# Mutating a nanobody against a DUF1876 protein

An arginine on a helix near the target's C-terminus marks this site, offering a binder both a charged tip for hydrogen bonds and a long stem to lie against. The target is a DUF1876 domain-containing protein from Actinomycetota, possibly just one domain of it, and the binder is a 126-residue nanobody (VHH).

Target sequence: MMKAHFTGQTRDGRTVTWERGEWSGDPTLVRQADALRRDDDSMRGIATAIAAVVGADGQVSEALRQALDGD

Starting nanobody: QVQLVESGGGLVQAGGSLRLSCAASGNIRRIDSMGWYRQTPGSQRELVATIDAVGGSLAGNTNYVDSVKGRFTISGDNAKNTVYLQMSSLKPEDTAVYYCNLKTPTSVPGLLLGYWGQGTQVTVSS

Structure prediction before any mutation:
Amino acid sequence: MMKAHFTGQTRDGRTVTWERGEWSGDPTLVRQADALRRDDDSMRGIATAIAAVVGADGQVSEALRQALDGD
Amino acid sequence: QVQLVESGGGLVQAGGSLRLSCAASGNIRRIDSMGWYRQTPGSQRELVATIDAVGGSLAGNTNYVDSVKGRFTISGDNAKNTVYLQMSSLKPEDTAVYYCNLKTPTSVPGLLLGYWGQGTQVTVSS
């Protein structure tokens, strides 16, 4: 979707962001999130990768939460 | 939007007691667990206590950091979507900002997301 902006933050404050097809943030988190994404370019796939990298002790943006808000 | 609001902090003498409360509001579908963490300046948040949800109720397993075992008790009130931390025999080293945490499942099996409150200050004087 055109305005998707997914951000995650680990408990120790490092961040990873996906916006308009580009990663930014902590280089290690970016590499890990991109590797977990593999071939899944969907918004759910991107959101999943970020959530997995930052872990349940971190926090994520509301847009990301909504992308993972399941049935 | 989910919001967590902590209350019950304050100033207390060593040996005293406090009860922290954390009310969760908003559209909460399912809860995996709730808990309390604490943080001093310059450090990461430390886990203090957690309580698991079982069948939608905060009545599952509890877990505590060793330094508070026997002194702190976590409990839940399912009717109010609220978790409590009863703190007894308080020590100056318990001084910190205490944060409430909520973990929820997602549509991805095994993947949890967390929510955090803004924190409540606990200060234990000697």

Nothing here is measured in a lab: both the structures and the verdict on each design are computed. Numbering runs sequentially along each chain and follows no antibody scheme.

The starting nanobody works mainly through CDR3. Its Leu113, Gly114 and Tyr115 meet that arginine, target Arg65, while its Leu111 covers a small, mostly nonpolar patch and its Lys103 pairs with target Asp57. Each design is made from and compared with the best one so far, called the reference.

## Design 1: L113Y

Leu113 in the binder's CDR3, which rests against target Val60, Arg65 and Leu68, becomes tyrosine. In silico the design is about level with the reference, so leucine stays.

Tyrosine keeps those neighbours and hydrogen-bonds to target Asp69 and the Arg65 backbone. Meanwhile, binder Ser107 gains bonds to Asp69 but loses those from its backbone to target Arg44 and Leu68, and binder Val108 leaves target Thr48. The gains and losses may simply cancel.

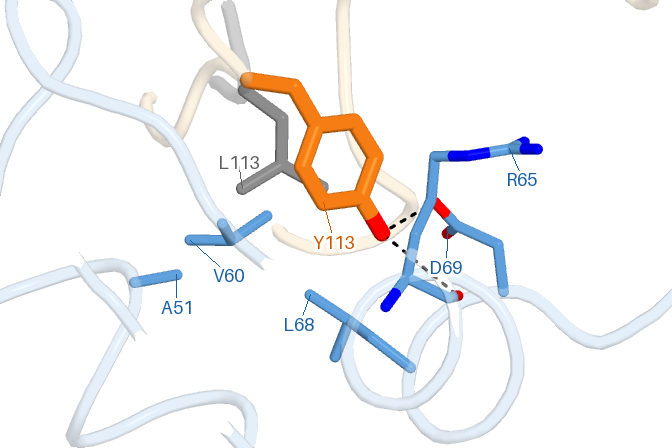
L113Y, with the old side chain in gray, the new one in orange, and target Val60, Arg65, Leu68 and Asp69 in blue. Dashes in these pictures mark polar contacts in a single prediction; the text counts only contacts that most of the models share.

## Design 2: L58F/S107R

Binder Leu58, in CDR2, has no lasting contact with the target, whereas Ser107, in CDR3, hydrogen-bonds to target Arg44 and the Leu68 backbone. Changed to phenylalanine and arginine, the pair underperforms in silico and is dropped.

The complex is too uncertain to read contacts from. Repulsion between the new arginine and target Arg44 is plausible, but the two mutations cannot be separated.

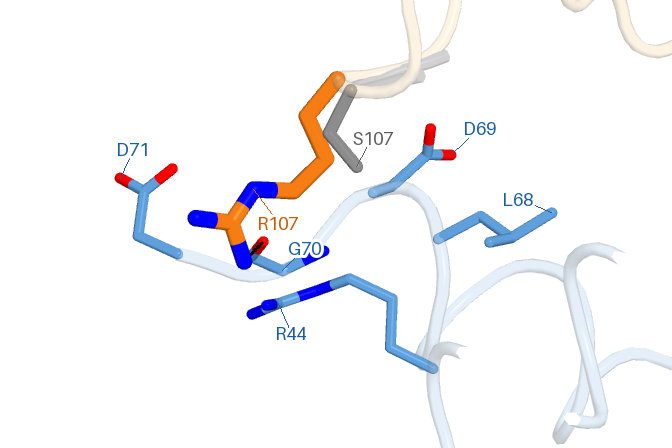
S107R beside target Arg44, Leu68 and Asp69.

## Design 3: P105G

Glycine replaces binder Pro105, a CDR3 residue with no stable partner on the target. This design outperforms the reference in silico and takes its place.

Glycine finds no partner either, and binder Val108 loses its contact with target Thr48, so the contacts do not explain the gain. Removing proline's backbone restriction may let the loop settle more comfortably.

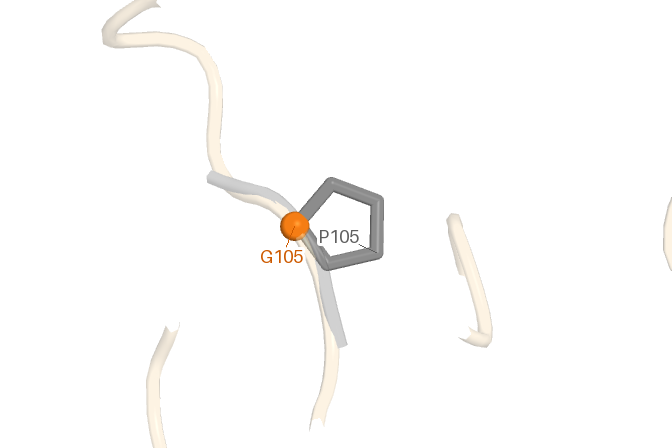
P105G, with no target residue near enough to draw.

## Design 4: L113M

Here methionine takes the place of binder Leu113 against target Val60, Arg65 and Leu68. The computed result is essentially a tie, and the reference is unchanged.

Methionine touches the same three residues, as might be expected of a similarly sized nonpolar side chain. A few contacts appear elsewhere, including binder Arg29 to the backbone of target Asp69, while binder Tyr115 loses a hydrogen bond to target Arg65.

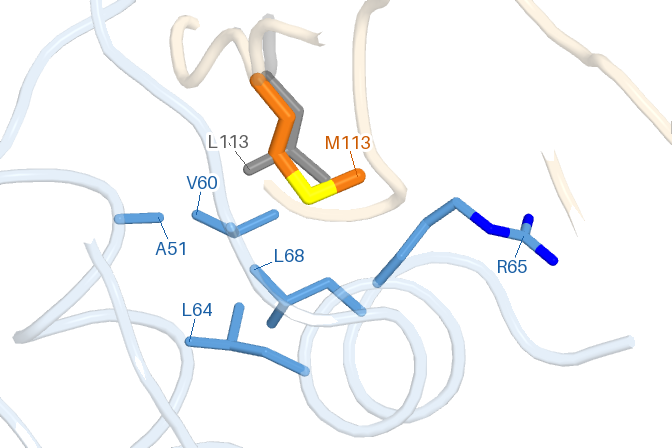
L113M among target Val60, Leu64, Arg65 and Leu68.

## Design 5: Y115A

Binder Tyr115, at the end of CDR3, lies against target Arg65 and hydrogen-bonds to it. Trimming it to alanine gives a design that outperforms in silico, so Y115A joins P105G in the reference.

Alanine only grazes target Gly58 and Arg65, and binder Trp116 stops packing against target Asp57. However, Arg65 now meets binder Val2 and hydrogen-bonds to binder Thr104, while binder Arg29 reaches the backbone of target Asp69. Removing the ring may let Arg65 sit better among other partners.

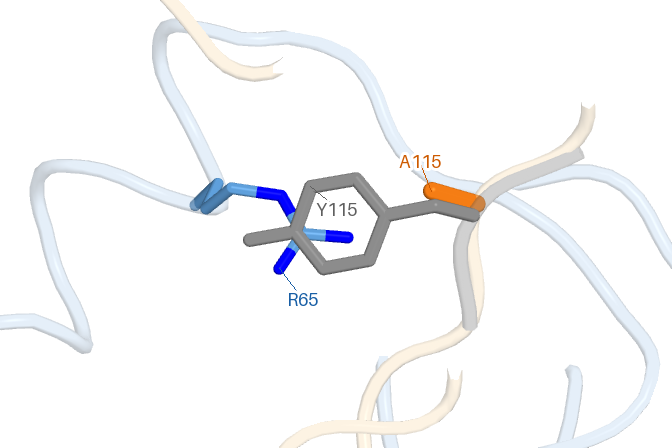
Y115A next to target Arg65.

## Design 6: G114Y

Binder Gly114, in CDR3, hydrogen-bonds through its backbone to target Arg65. With tyrosine there, the design underperforms by a wide margin in silico, and glycine stays.

No reliable binding arrangement emerges. The likely reason is that the loop runs too close to the target to fit a ring, or needs a backbone shape that glycine adopts most easily.

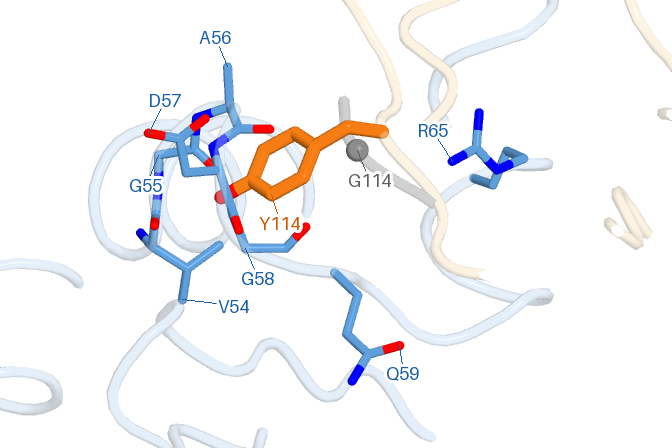
G114Y laid onto the reference pose, near target Ala56, Asp57, Gly58 and Arg65.

## Design 7: K103R/S107G

In CDR3, binder Lys103 lies against target Ala56 and Asp57 and forms a salt bridge with the latter, while binder Ser107 bonds to target Arg44 and Leu68. The arginine and glycine replacements together underperform in silico, and neither is kept.

Arg103 preserves the salt bridge but no longer packs against Asp57. Gly107 retains only the backbone bond to Leu68. Either loss could account for the result.

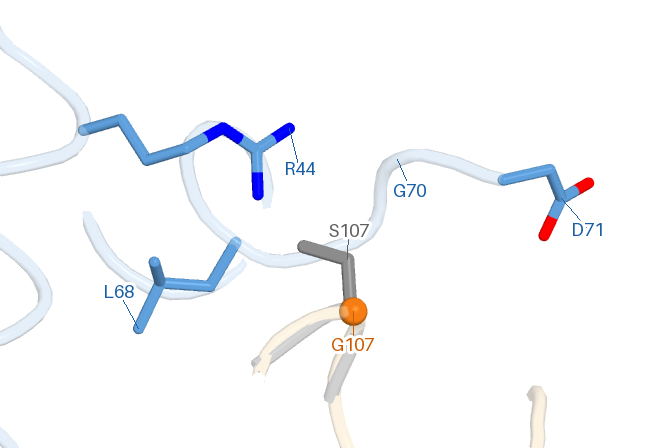
S107G with target Arg44, Leu68, Gly70 and Asp71.

## Design 8: R29K/L113M

Binder Arg29, in CDR1, hydrogen-bonds to the backbone of target Asp69 and becomes lysine. Binder Leu113, against target Val60, Arg65 and Leu68, again becomes methionine. In silico the combination outperforms the reference, and both mutations are carried forward.

Lys29 now rests against Asp69, and Met113 keeps leucine's three partners. L113M made little difference alone, which hints at a role for lysine, but that comparison preceded Y115A. The credit therefore belongs to the pair.

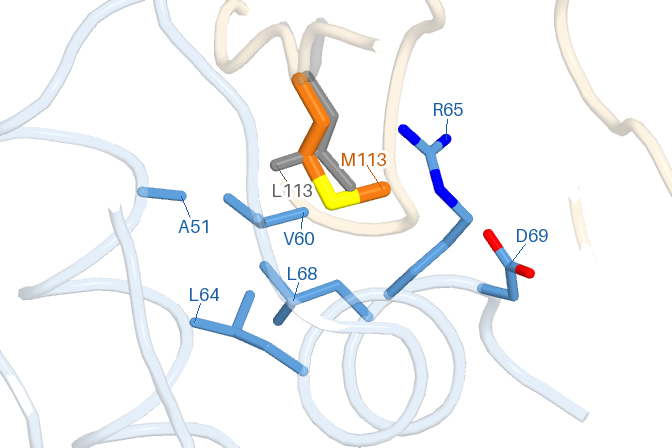
L113M with target Val60, Arg65, Leu68 and Asp69.

## Design 9: K29R/G114Y

Binder Lys29, touching target Asp69, reverts to arginine, and binder Gly114, bonded to target Arg65, becomes tyrosine. The design underperforms heavily in silico and is discarded.

The nanobody is modelled in a different pose. Its Tyr114 lies along target Gln59, Val60 and Ser61, with a backbone bond to Val60. Its Arg29 forms a salt bridge with target Asp69 but also approaches the positive Arg65. Given design 6, tyrosine is the likelier cause, and the new contacts may reflect a displaced binder.

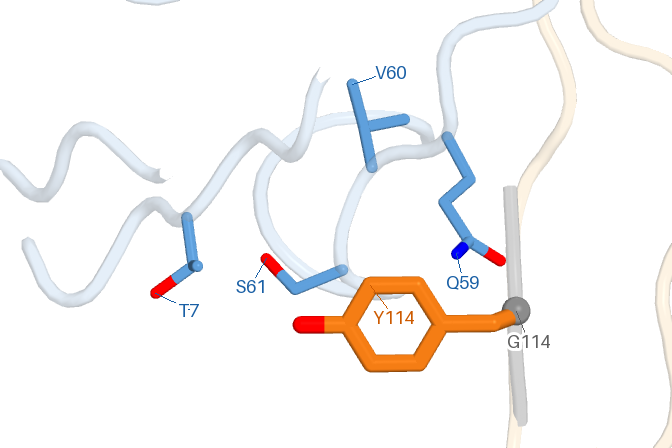
G114Y with the old binder laid onto the new pose, beside target Gln59, Val60 and Ser61.

## Design 10: S107I

Isoleucine replaces binder Ser107, whose hydroxyl bonds to target Arg44 and the Leu68 backbone. The mutant outperforms in silico and becomes the reference.

Ile107 keeps the backbone-to-backbone bond with Leu68 and nestles against target Arg44, Leu68, Asp69 and Gly70. Covering this surface seems to be worth more than the hydroxyl's bonds, perhaps because water can readily replace those.

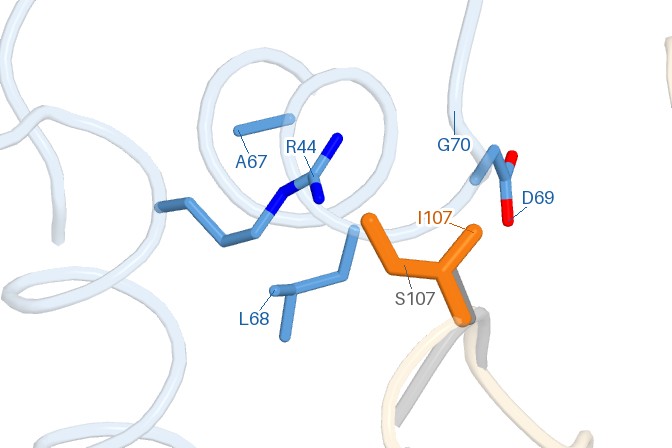
S107I with target Arg44, Leu68, Asp69 and Gly70.

## Design 11: G105L/I107R

Binder Gly105, which has no regular target contact, becomes leucine, and Ile107, lying against target Arg44 and Leu68 through Gly70, becomes arginine. In silico this pair underperforms severely, leaving the reference as it is.

Leu105 just brushes target Asp69, which loses its contacts with binder Lys29 and Arg30. Arg107 keeps the backbone bond but brings positive charge close to target Arg44. Repulsion would fit design 2 as well, although losing glycine's flexibility could also contribute.

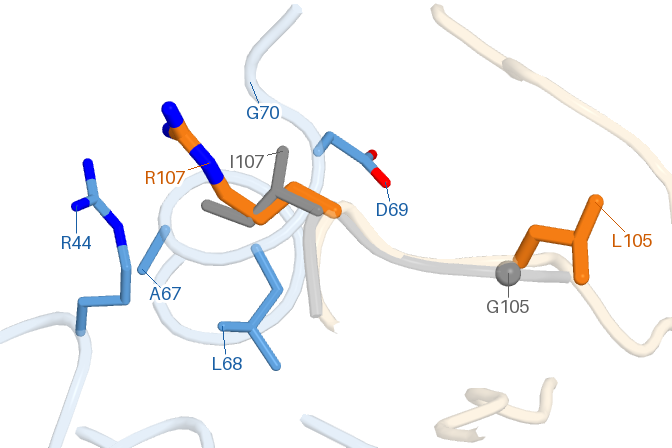
G105L/I107R near target Arg44, Leu68, Asp69 and Gly70.

## Design 12: M113E

Binder Met113, seated among target Val60, Arg65 and Leu68, changes to glutamate. The design greatly underperforms the reference in silico and is not kept.

The prediction cannot place the binder with confidence. Although glutamate could in principle pair with Arg65, its charge would probably be partly buried beside Val60 and Leu68. That reading fits the tolerance for uncharged leucine, methionine and tyrosine here.

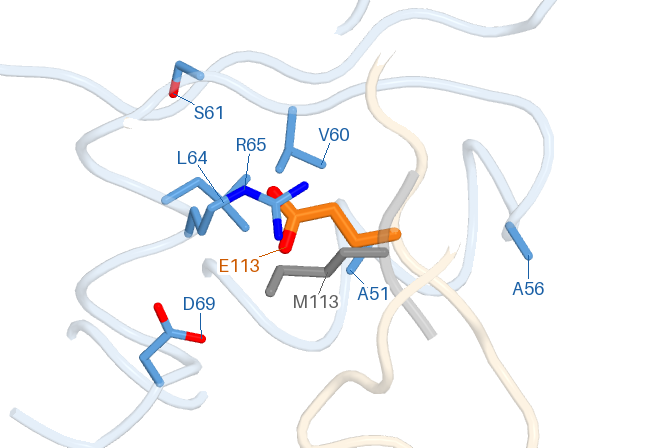
M113E laid onto the reference pose, among target Val60, Leu64 and Arg65.

## Design 13: L112M

In CDR3, binder Leu112 touches target Ala56. Swapping it for methionine makes no clear difference in silico, so leucine remains.

Methionine makes the same contact, suggesting that either nonpolar chain can cover this alanine.

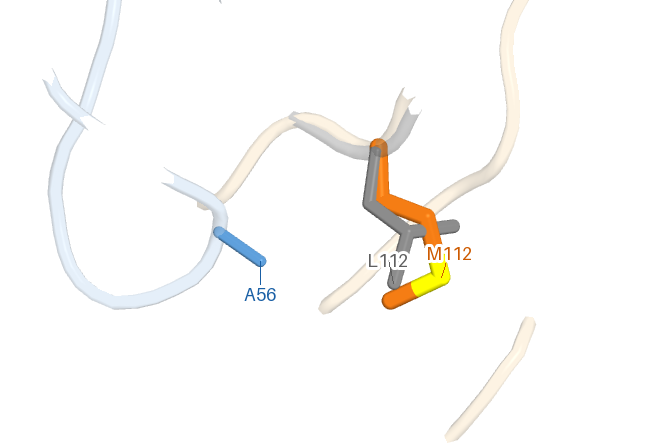
L112M beside target Ala56.

## Design 14: L111S

Serine replaces binder Leu111, the CDR3 residue covering target Thr48, Ala51 and Ala52. The result underperforms sharply in silico, and the mutation is dropped.

There is no dependable model of the new interface. Those small target side chains form a mostly nonpolar helix face, which serine is probably too short and polar to cover.

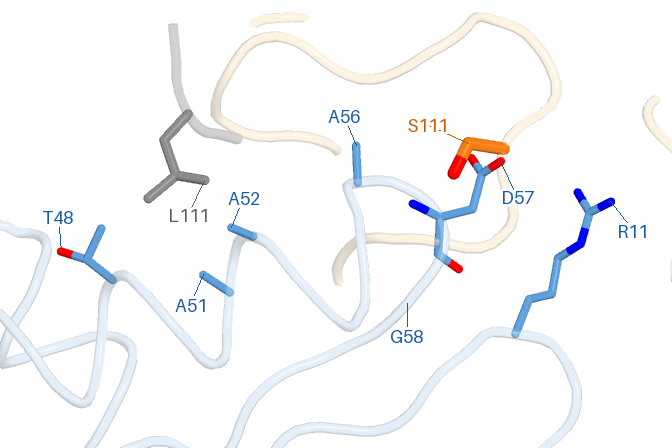
L111S laid onto the reference pose, facing target Thr48, Ala51 and Ala52.

## Design 15: V108Y/G114H

Binder Val108, in CDR3, touches target Thr48, and the backbone of binder Gly114 bonds to target Arg65. With tyrosine and histidine in their respective places, the design underperforms by a large margin in silico and is set aside.

The binder's placement is again uncertain. Histidine may cause the same trouble as tyrosine at position 114, but an effect of V108Y cannot be excluded.

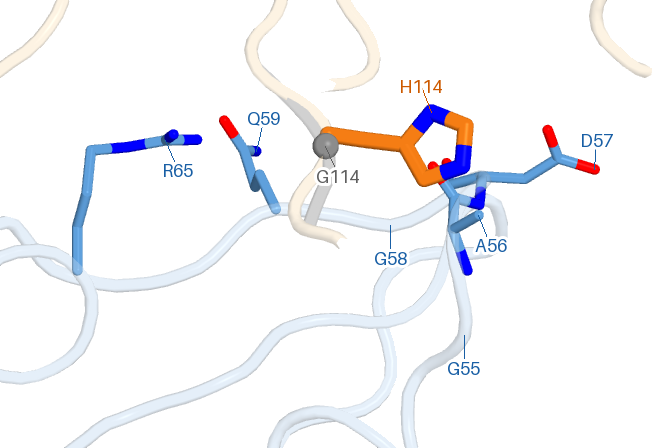
G114H laid onto the reference pose, near target Ala56, Asp57, Gly58 and Arg65.

## Design 16: K103R/T104I

Binder Lys103, the salt-bridge partner of target Asp57, becomes arginine. Its CDR3 neighbour Thr104, hydrogen-bonded to target Arg65, becomes isoleucine. Together they underperform strongly in silico, and the reference stands.

The salt bridge survives, but Ile104 hardly reaches Arg65, which also loses its bond to binder Gly114. Binder Ile107 slips off target Asp69 too. Depriving Arg65 of polar partners is a reasonable explanation, though K103R appears in both this design and design 7 and is never tested alone.

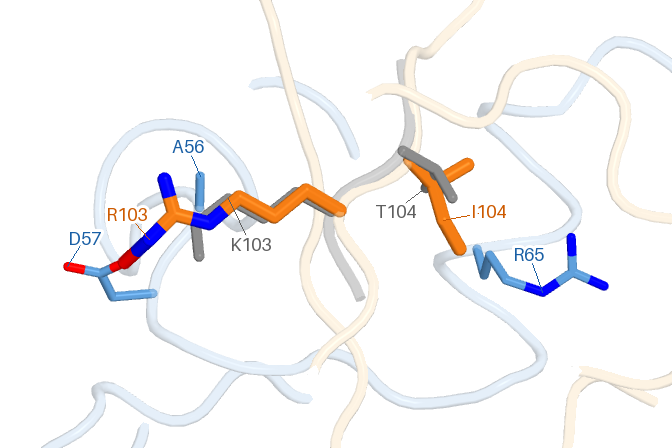
K103R/T104I with target Ala56, Asp57 and Arg65.

## The resulting nanobody: R29K/P105G/S107I/L113M/Y115A

Design 10 is the best overall. It far outperforms the starting nanobody in silico and has a confidently predicted interface, though whether it really binds is unknown.

Final sequence: QVQLVESGGGLVQAGGSLRLSCAASGNIKRIDSMGWYRQTPGSQRELVATIDAVGGSLAGNTNYVDSVKGRFTISGDNAKNTVYLQMSSLKPEDTAVYYCNLKTGTIVPGLLMGAWGQGTQVTVSS

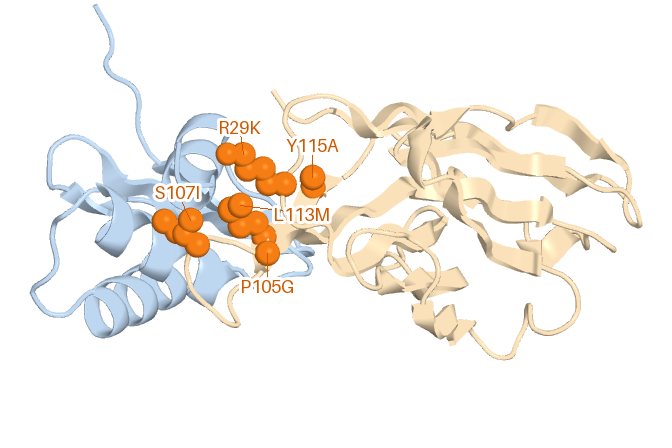
The whole final complex, with the target in pale blue, the binder in pale orange and the side chains that differ from the start as orange spheres.

## What this target wants from a binder

The predictions favor a CDR3 that lays nonpolar side chains on the target's helices: Ile107 beside target Arg44 and Leu68, Leu111 over target Thr48, Ala51 and Ala52, and a large uncharged residue such as Met113 against target Val60 and Leu68. Binder position 112 accepts leucine or methionine.

Polar contacts surround these in the favored model. Binder Lys103 pairs with target Asp57, while binder Thr104 and the Gly114 backbone hold target Arg65. At the edges, binder Lys29 pairs with target Asp71, and framework Trp116 bonds to the target backbone at Asp57 and Gly58. The predictions also prefer small residues in the loop, with glycine at 105 and 114 and alanine at 115.

The clearest things to avoid for predicted binding are a ring at binder position 114, a negative charge at 113 and a small polar residue at 111. Arginine at 107 and loss of the hydroxyl at 104 also look unfavorable, although that evidence comes only from paired mutations.